# Mutating a helical minibinder against a MADF domain-containing protein

The starting design was a 63-residue, two-helix minibinder set against a MADF domain-containing protein from Neoptera, or possibly one domain of it.

Target sequence: MEWDQEICMQLINEYRNREVLWNPRDSAYYNKVKKEDAWKELSEKIGKNSEEVKKKIESLKGSYRREKARVKTSIGTGKGRREIYKSKWFAYETLQFLEDKDEPRKTLSVSTLIERNRKLG

Starting binder sequence: SEKERKIIILAAQIEMLQRMLSETEDMIENTKDPAEDRMLESIYTTLDKMLEAVEDQLGDVLQ

Folding the sequences together gives this model.
């Protein structure tokens, strides 16, 4: 079965639920085994192989970036513009959890990693 | 220590790649040219794959 809208929405929700796949602050984010297990479980739920699922997620993220650009251009073009573009793309709202500005810094902390290494060693 | 040096280097590479991805995304948000958009998306994909590779290396060091 091809990637229809309903299957794409299911994919996004199942991906969102598996923070290890996208959140660097998740405790298992750098754990290759747990990350691969999460991909496998997601793929089984969708009924497609892991490569197809990963490629589709990358494609959806690319489409999201383009829709986000259209929205921001409509807001930021000439301050005071009233022609705000509202995305009609079915996945736009569902993918908003990926926004950097909605969450604390996602950047890796060098000092935190060094402290973890010293504490364990 | 050598392990701590590797962590510092890999973390710095991750931070640099994250900045480059953010800058590329900003450029995508400001482009109106479809040819430029395709080029920037290709750059984004390349940087994202590089970031994944460095994150995998860091995971190996932390394991």
């Amino acid at each position: 079965m091809e990637w229809d809208q309903e299957i794409c929405m299911q994919l996004i929700n199942e991906y969102r639920n598996r923070e290890v796949l996208w959140n660097p602050r998740d405790s298992a984010y750098y754990n290759k085994v747990k990350k691969e297990d999460a991909w496998k479980e997601l793929s089984e739920k969708i009924g497609k192989n892991s490569e197809e699922v990963k490629k589709k997620i990358e494609s959806l993220k690319g489409s999201y970036r383009r829709e986000k650009a259209r929205v921001k251009t409509s807001i930021g073009t000439g301050k005071g513009r009233r022609e705000i573009y509202k995305s009609k793309w079915f996945a736009y709202e569902t993918l908003q959890f990926l926004e950097d500005k909605d969450e604390p810094r996602k950047t890796l902390s060098v000092s935190t990693l060094i402290e973890r290494n010293r504490k364990l060693g | 220590s050598e392990k701590e040096r590797k962590i510092i280097i890999l973390a710095a590479q991750i931070e640099m790649l994250q900045r480059m991805l953010s800058e590329t995304e900003d450029m995508i948000e400001n482009t109106k040219d479809p040819a430029e958009d395709r080029m920037l998306e290709s750059i984004y994909t390349t940087l994202d794959k590089m970031l994944e590779a460095v994150e995998d290396q860091l995971g190996d060091v932390l394991q």

On the binder's first helix, I7, I8 and I14 covered a hydrophobic patch formed by target L108, L113 and I114, while E25 and E29 paired with target K68 and K72. On the second, E41 and Y44 met target R65, and E55 and L58 lay against the target loop carrying Y29 and Y30. All structures and effects on binding here were computed by a prediction model, not measured.

## D37->F/K49->H

The first design, D37->F/K49->H on helix 2, was predicted to stabilize the complex. The phenylalanine lay against target R66, which the aspartate had only grazed, and the histidine hydrogen-bonded to target E58, where the lysine had lacked a steady partner. Either mutation could account for the gain, and both entered the baseline.

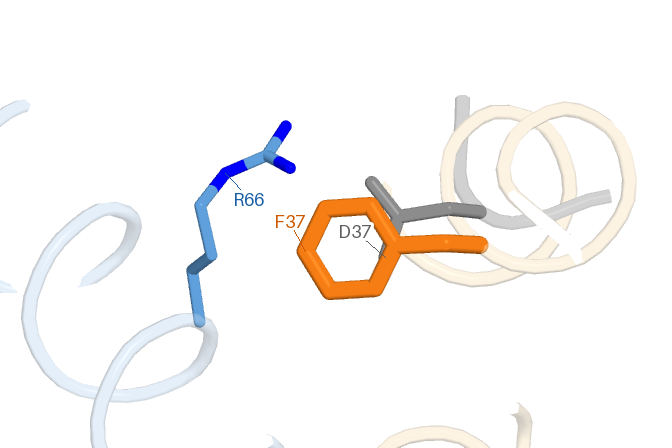
D37->F beside target R66, with the old side chain gray, the new one orange and the target blue. These views use one predicted model apiece and draw its polar contacts as dashes; the description keeps to bonds found in a majority of the models.

## E25->K/E29->K

Computed binding fell sharply with E25->K/E29->K on helix 1. Salt bridges to target K68 and K72 disappeared, and the new lysine at 29 sat close to target K68. This basic stretch probably disfavored the added positive charge, and the baseline stood.

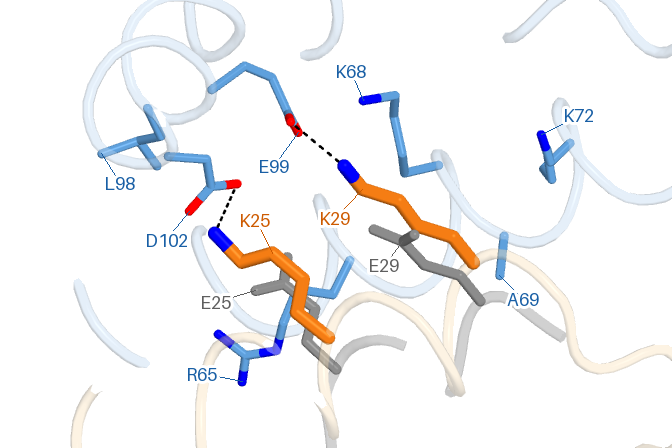
E25->K/E29->K with target R65, K68, A69 and K72.

## P34->D

P34->D, at the start of helix 2, came out ahead in the prediction. The proline had made no lasting contact, whereas the aspartate formed a salt bridge with target R66, a plausible source of the improvement. This design became the baseline.

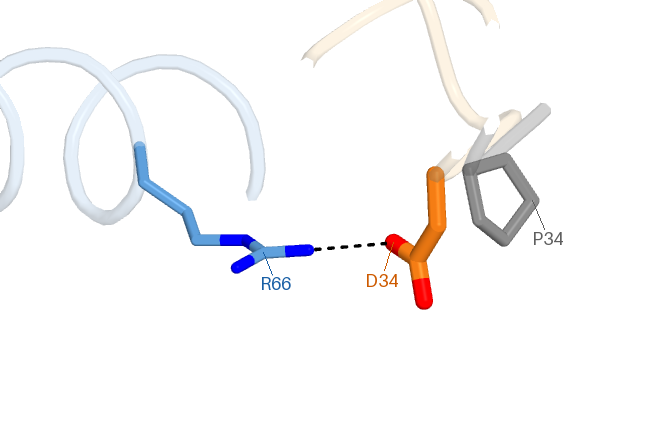
P34->D next to target R66.

## K32->N

In the binder's connecting loop, K32->N left computed binding about level. Asparagine rested on target T73 as lysine had, suggesting that this contact needed no charge. The baseline kept its lysine.

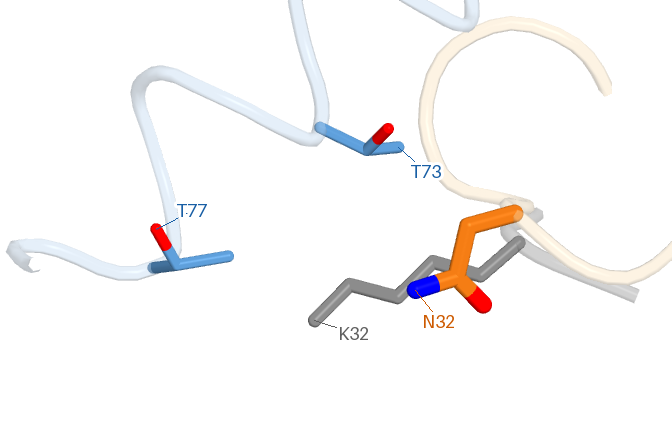
Binder K32->N with target T73 and T77.

## Y44->Q

Y44->Q on helix 2 was predicted to destabilize the complex severely. The tyrosine had packed against target R65, which glutamine scarcely reached. An aromatic ring offers arginine a broad, flat surface, and a new salt bridge from binder D48 to that arginine was apparently no substitute.

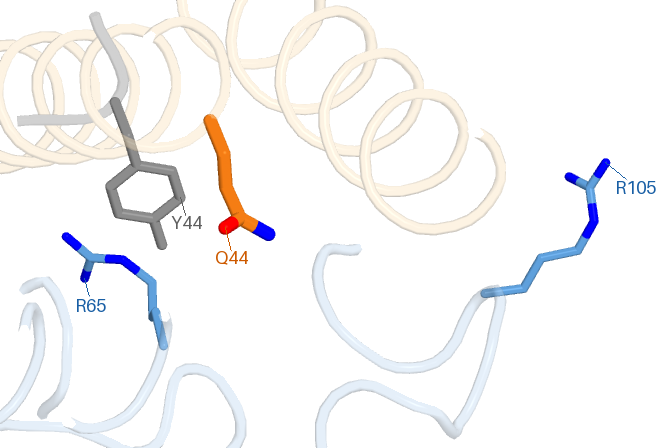
Y44->Q with target R65 and R105.

## Q18->R/E36->T/E41->D

With Q18->R/E36->T/E41->D, computed binding went up. On helix 1, the arginine reached target P24 and hydrogen-bonded to target Y30, where glutamine had found no steady partner. On helix 2, position 36 stayed out of the interface, and the shorter acid at 41 kept its salt bridge to target R65. The arginine's contacts were suggestive, but its effect was not isolated. All three mutations joined the baseline.

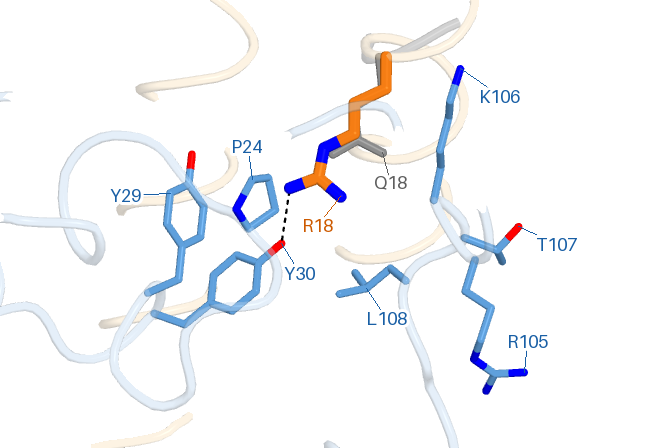
Q18->R among target P24, Y29, Y30 and L108.

## R18->E/D34->Y

The prediction hardly moved for R18->E/D34->Y, which was not kept. Glutamate gave up the contacts with target P24 and Y30, while tyrosine replaced the salt bridge to target R66 with packing. Either the lost interactions mattered little, or new packing offset them.

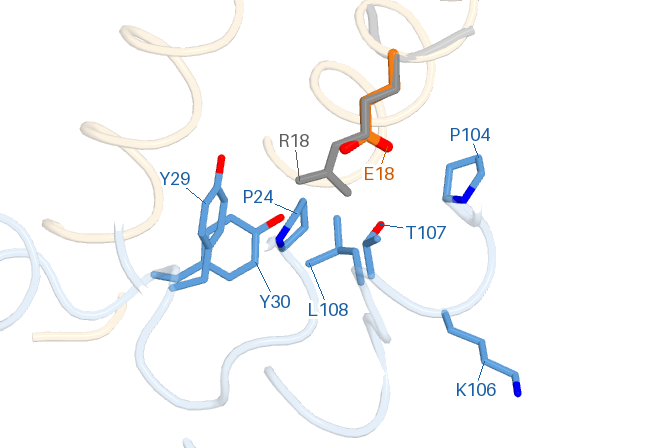
R18->E with target P24, Y29, Y30 and K106.

## I14->L/E15->L/D56->R

I14->L/E15->L/D56->R came out behind the baseline in the prediction. On helix 1, position 14 kept target L108 and added Y30, while position 15 shifted from target T107 to L108. On helix 2, position 56 lost a marginal contact with target K32. Charge reversal near that lysine may have hurt, but the contacts gave no clear explanation.

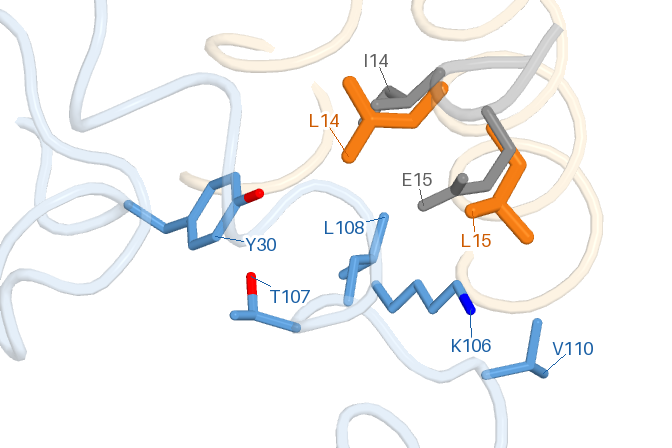
I14->L/E15->L with target Y30, T107 and L108.

## A11->K

A11->K on helix 1 made no real difference to computed binding. Alanine had nestled against target L108, and lysine held no steady contact, so that small piece of packing seemed dispensable. The baseline was unchanged.

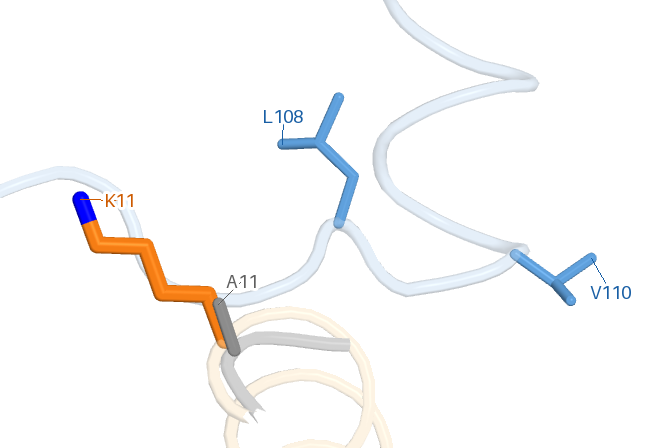
A11->K near target L108 and V110.

## K32->G/F37->M

Computed binding went down with K32->G/F37->M. Glycine lost the loop's contact with target T73, and methionine touched only target R66, where phenylalanine had spanned R65 and R66. The salt bridge to target R66 also passed from binder D34 to D41. Losing the ring or loosening the loop could have been responsible.

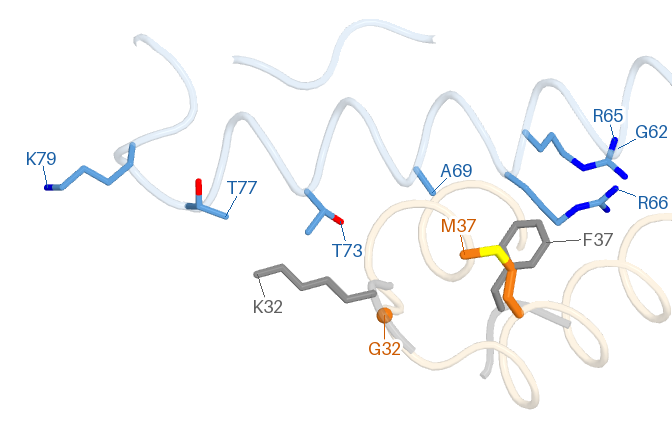
K32->G/F37->M with target R65, R66 and T73.

## E4->W/I28->F

E4->W/I28->F, at opposite ends of helix 1, was predicted to destabilize the complex. Tryptophan lay on target I114 and N117 but forfeited the salt bridge to R118. Phenylalanine firmed up a glancing contact with target R65, while binder E29 lost its bridge to target K68. The extra bulk apparently did not repay the lost interactions.

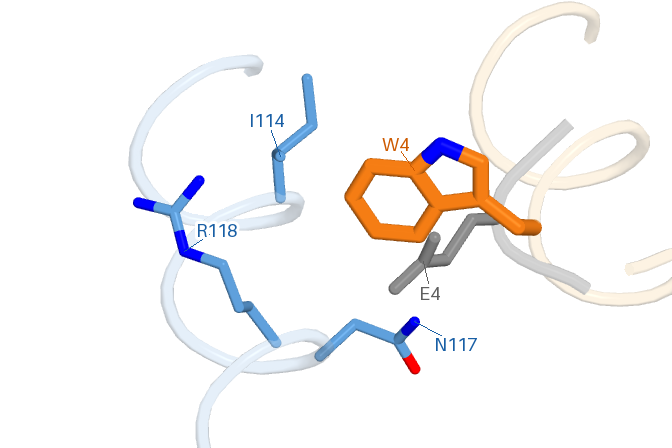
E4->W beside target I114, N117 and R118.

## I8->Y/R18->W/F37->L

The design I8->Y/R18->W/F37->L finished far behind in the prediction. Position 8 moved from target I114 to V110, and neither tryptophan nor leucine kept a steady hold on the target. Binder D34 also lost its salt bridge to target R66. Hydrophobicity alone did not preserve the contacts at 37, though any of the three mutations may have contributed.

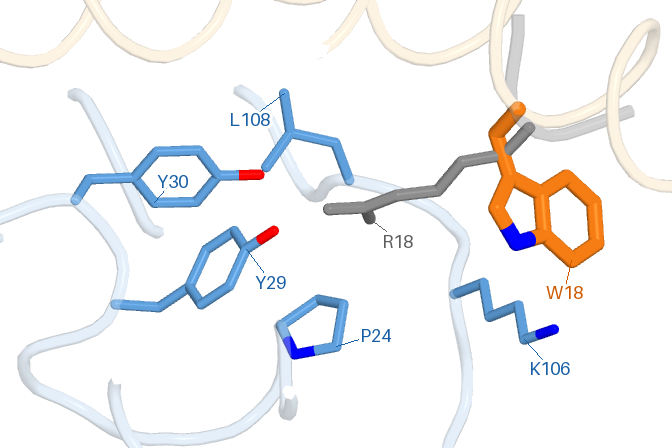
R18->W with target P24, Y29 and Y30.

## E4->Q/I7->R

Computed binding held roughly steady with E4->Q/I7->R, which was not carried forward. Glutamine let go of target I114 and R118, and arginine only brushed target N117, where isoleucine had covered both L113 and N117. This end of helix 1 seemed tolerant, so the lost bridge to target R118 was unlikely to explain E4->W/I28->F by itself.

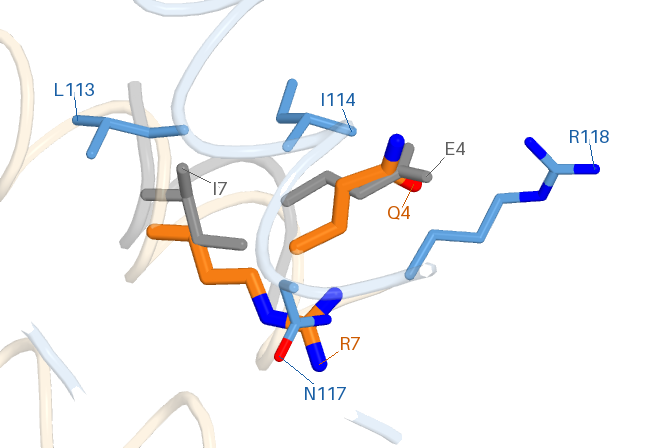
E4->Q/I7->R with target L113, I114, N117 and R118.

## K32->H/F37->Q

For K32->H/F37->Q, the predicted destabilization was large. Histidine kept only a faint contact with target T73, and glutamine left target R65 and R66, merely skimming A69. Since binder position 32 had tolerated asparagine, loss of the aromatic ring was the likelier cause.

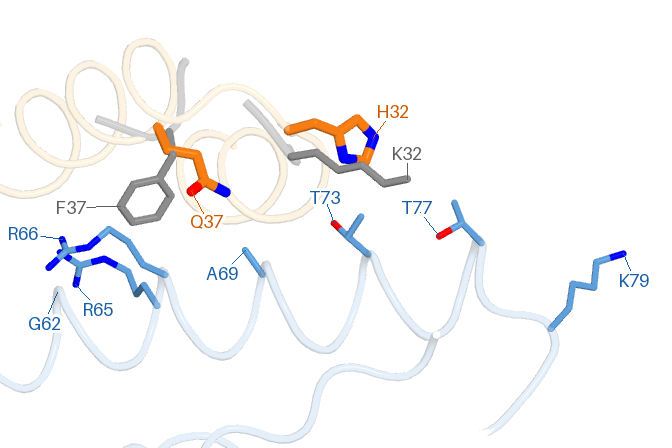
K32->H/F37->Q with target R65, R66, A69 and T73.

## R18->I/N30->H/L58->Y

R18->I/N30->H/L58->Y came out about even in the prediction. Position 18 traded target P24 and Y30 for R105 and L108, and position 30 stayed on the fringe of target T73. The tyrosine on helix 2 kept target Y30 and added packing and a backbone hydrogen bond at L113. These new contacts brought no net gain, so the baseline remained.

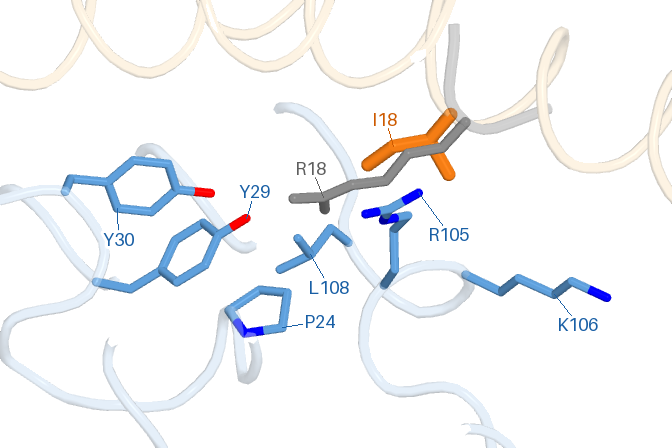
R18->I among target P24, Y30, R105 and L108.

## E15->A/E29->Q

E15->A/E29->Q was predicted to leave the complex about as stable as before. Alanine lost target T107, while glutamine stayed on target K72 without the salt bridge to K68. Neither acid appeared essential, though the baseline retained both.

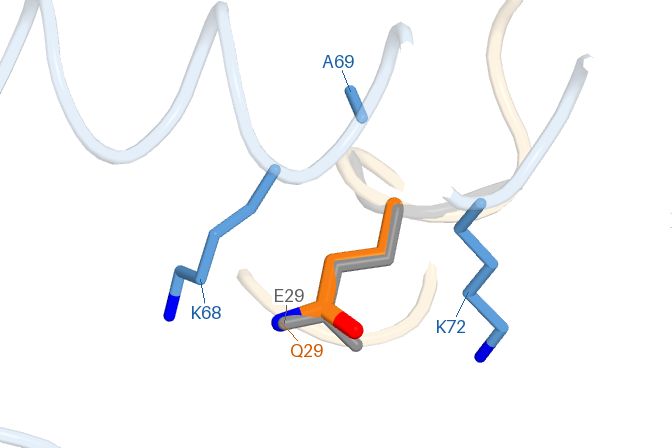
E29->Q beside target K68, A69 and K72.

## E29->Q/K32->G

With E29->Q/K32->G, computed binding was essentially unchanged, and the design was not adopted. Glutamine lay against target K68 and K72 without a charge pair, and glycine loosened the contact with target T73. That tolerance pointed to the methionine as the likelier liability in K32->G/F37->M.

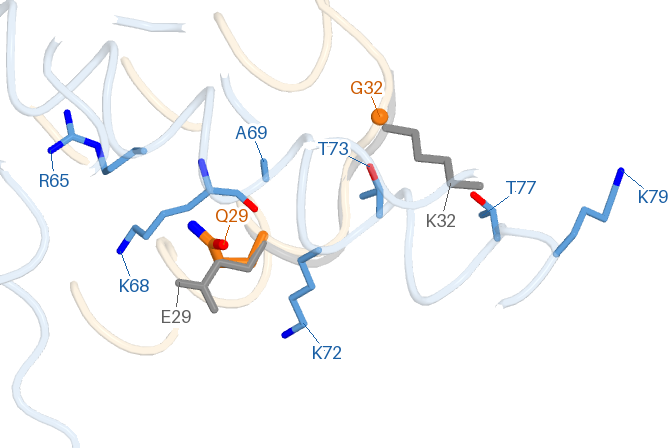
E29->Q/K32->G with target K68, K72 and T73.

## I8->F/F37->N

I8->F/F37->N sent computed binding steeply down. Position 8 shifted from target I114 to V110, asparagine lost target R65 and R66, and binder D34 no longer bridged to target R66. This fitted a need for the ring at 37, although an aromatic at 8 was never tested alone and may also have hurt.

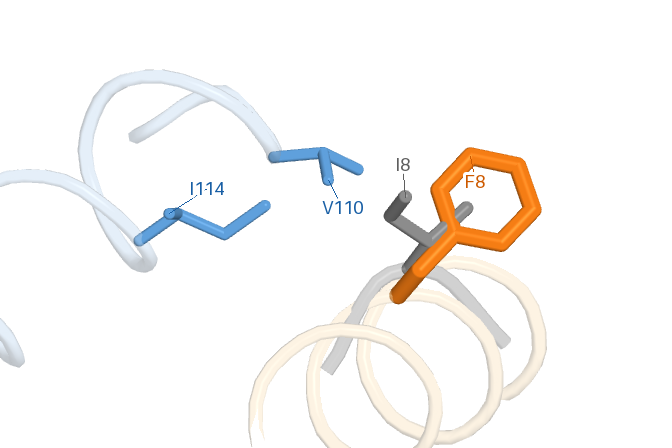
I8->F with target V110 and I114.

## Q18->R/P34->D/E36->T/D37->F/E41->D/K49->H

The best design overall carried these six mutations and came out far ahead of the start, with a confidently predicted interface.

Final binder sequence: SEKERKIIILAAQIEMLRRMLSETEDMIENTKDDATFRMLDSIYTTLDHMLEAVEDQLGDVLQ

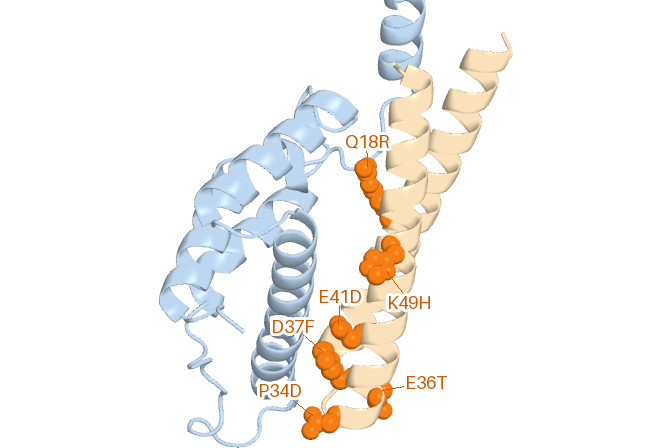
The final complex, with the target pale blue, the binder pale orange and the mutated side chains as orange spheres.

## What this target wants from a binder

The predictions favored aromatic rings against target R65 and R66, flanked by acids. Binder Y44 had the most direct support, and every design replacing F37 fell behind, though always alongside other mutations. Binder D34 helped on its own, while D41 and E25 supplied further salt bridges to the basic helix.

Elsewhere, the favored design placed H49 against target E58, aliphatic I8 and I14 on the hydrophobic patch, and R18, E55 and L58 around target Y30. Their individual contributions were not established, and R18 was replaceable in some combinations. Binder positions 4, 7, 11, 15, 29 and 32 also accepted certain substitutions.

The predictions argued against removing the rings at binder positions 37 and 44, or placing lysines at both 25 and 29. Extra hydrophobic bulk elsewhere offered no dependable gain in computed binding, even when it added contacts.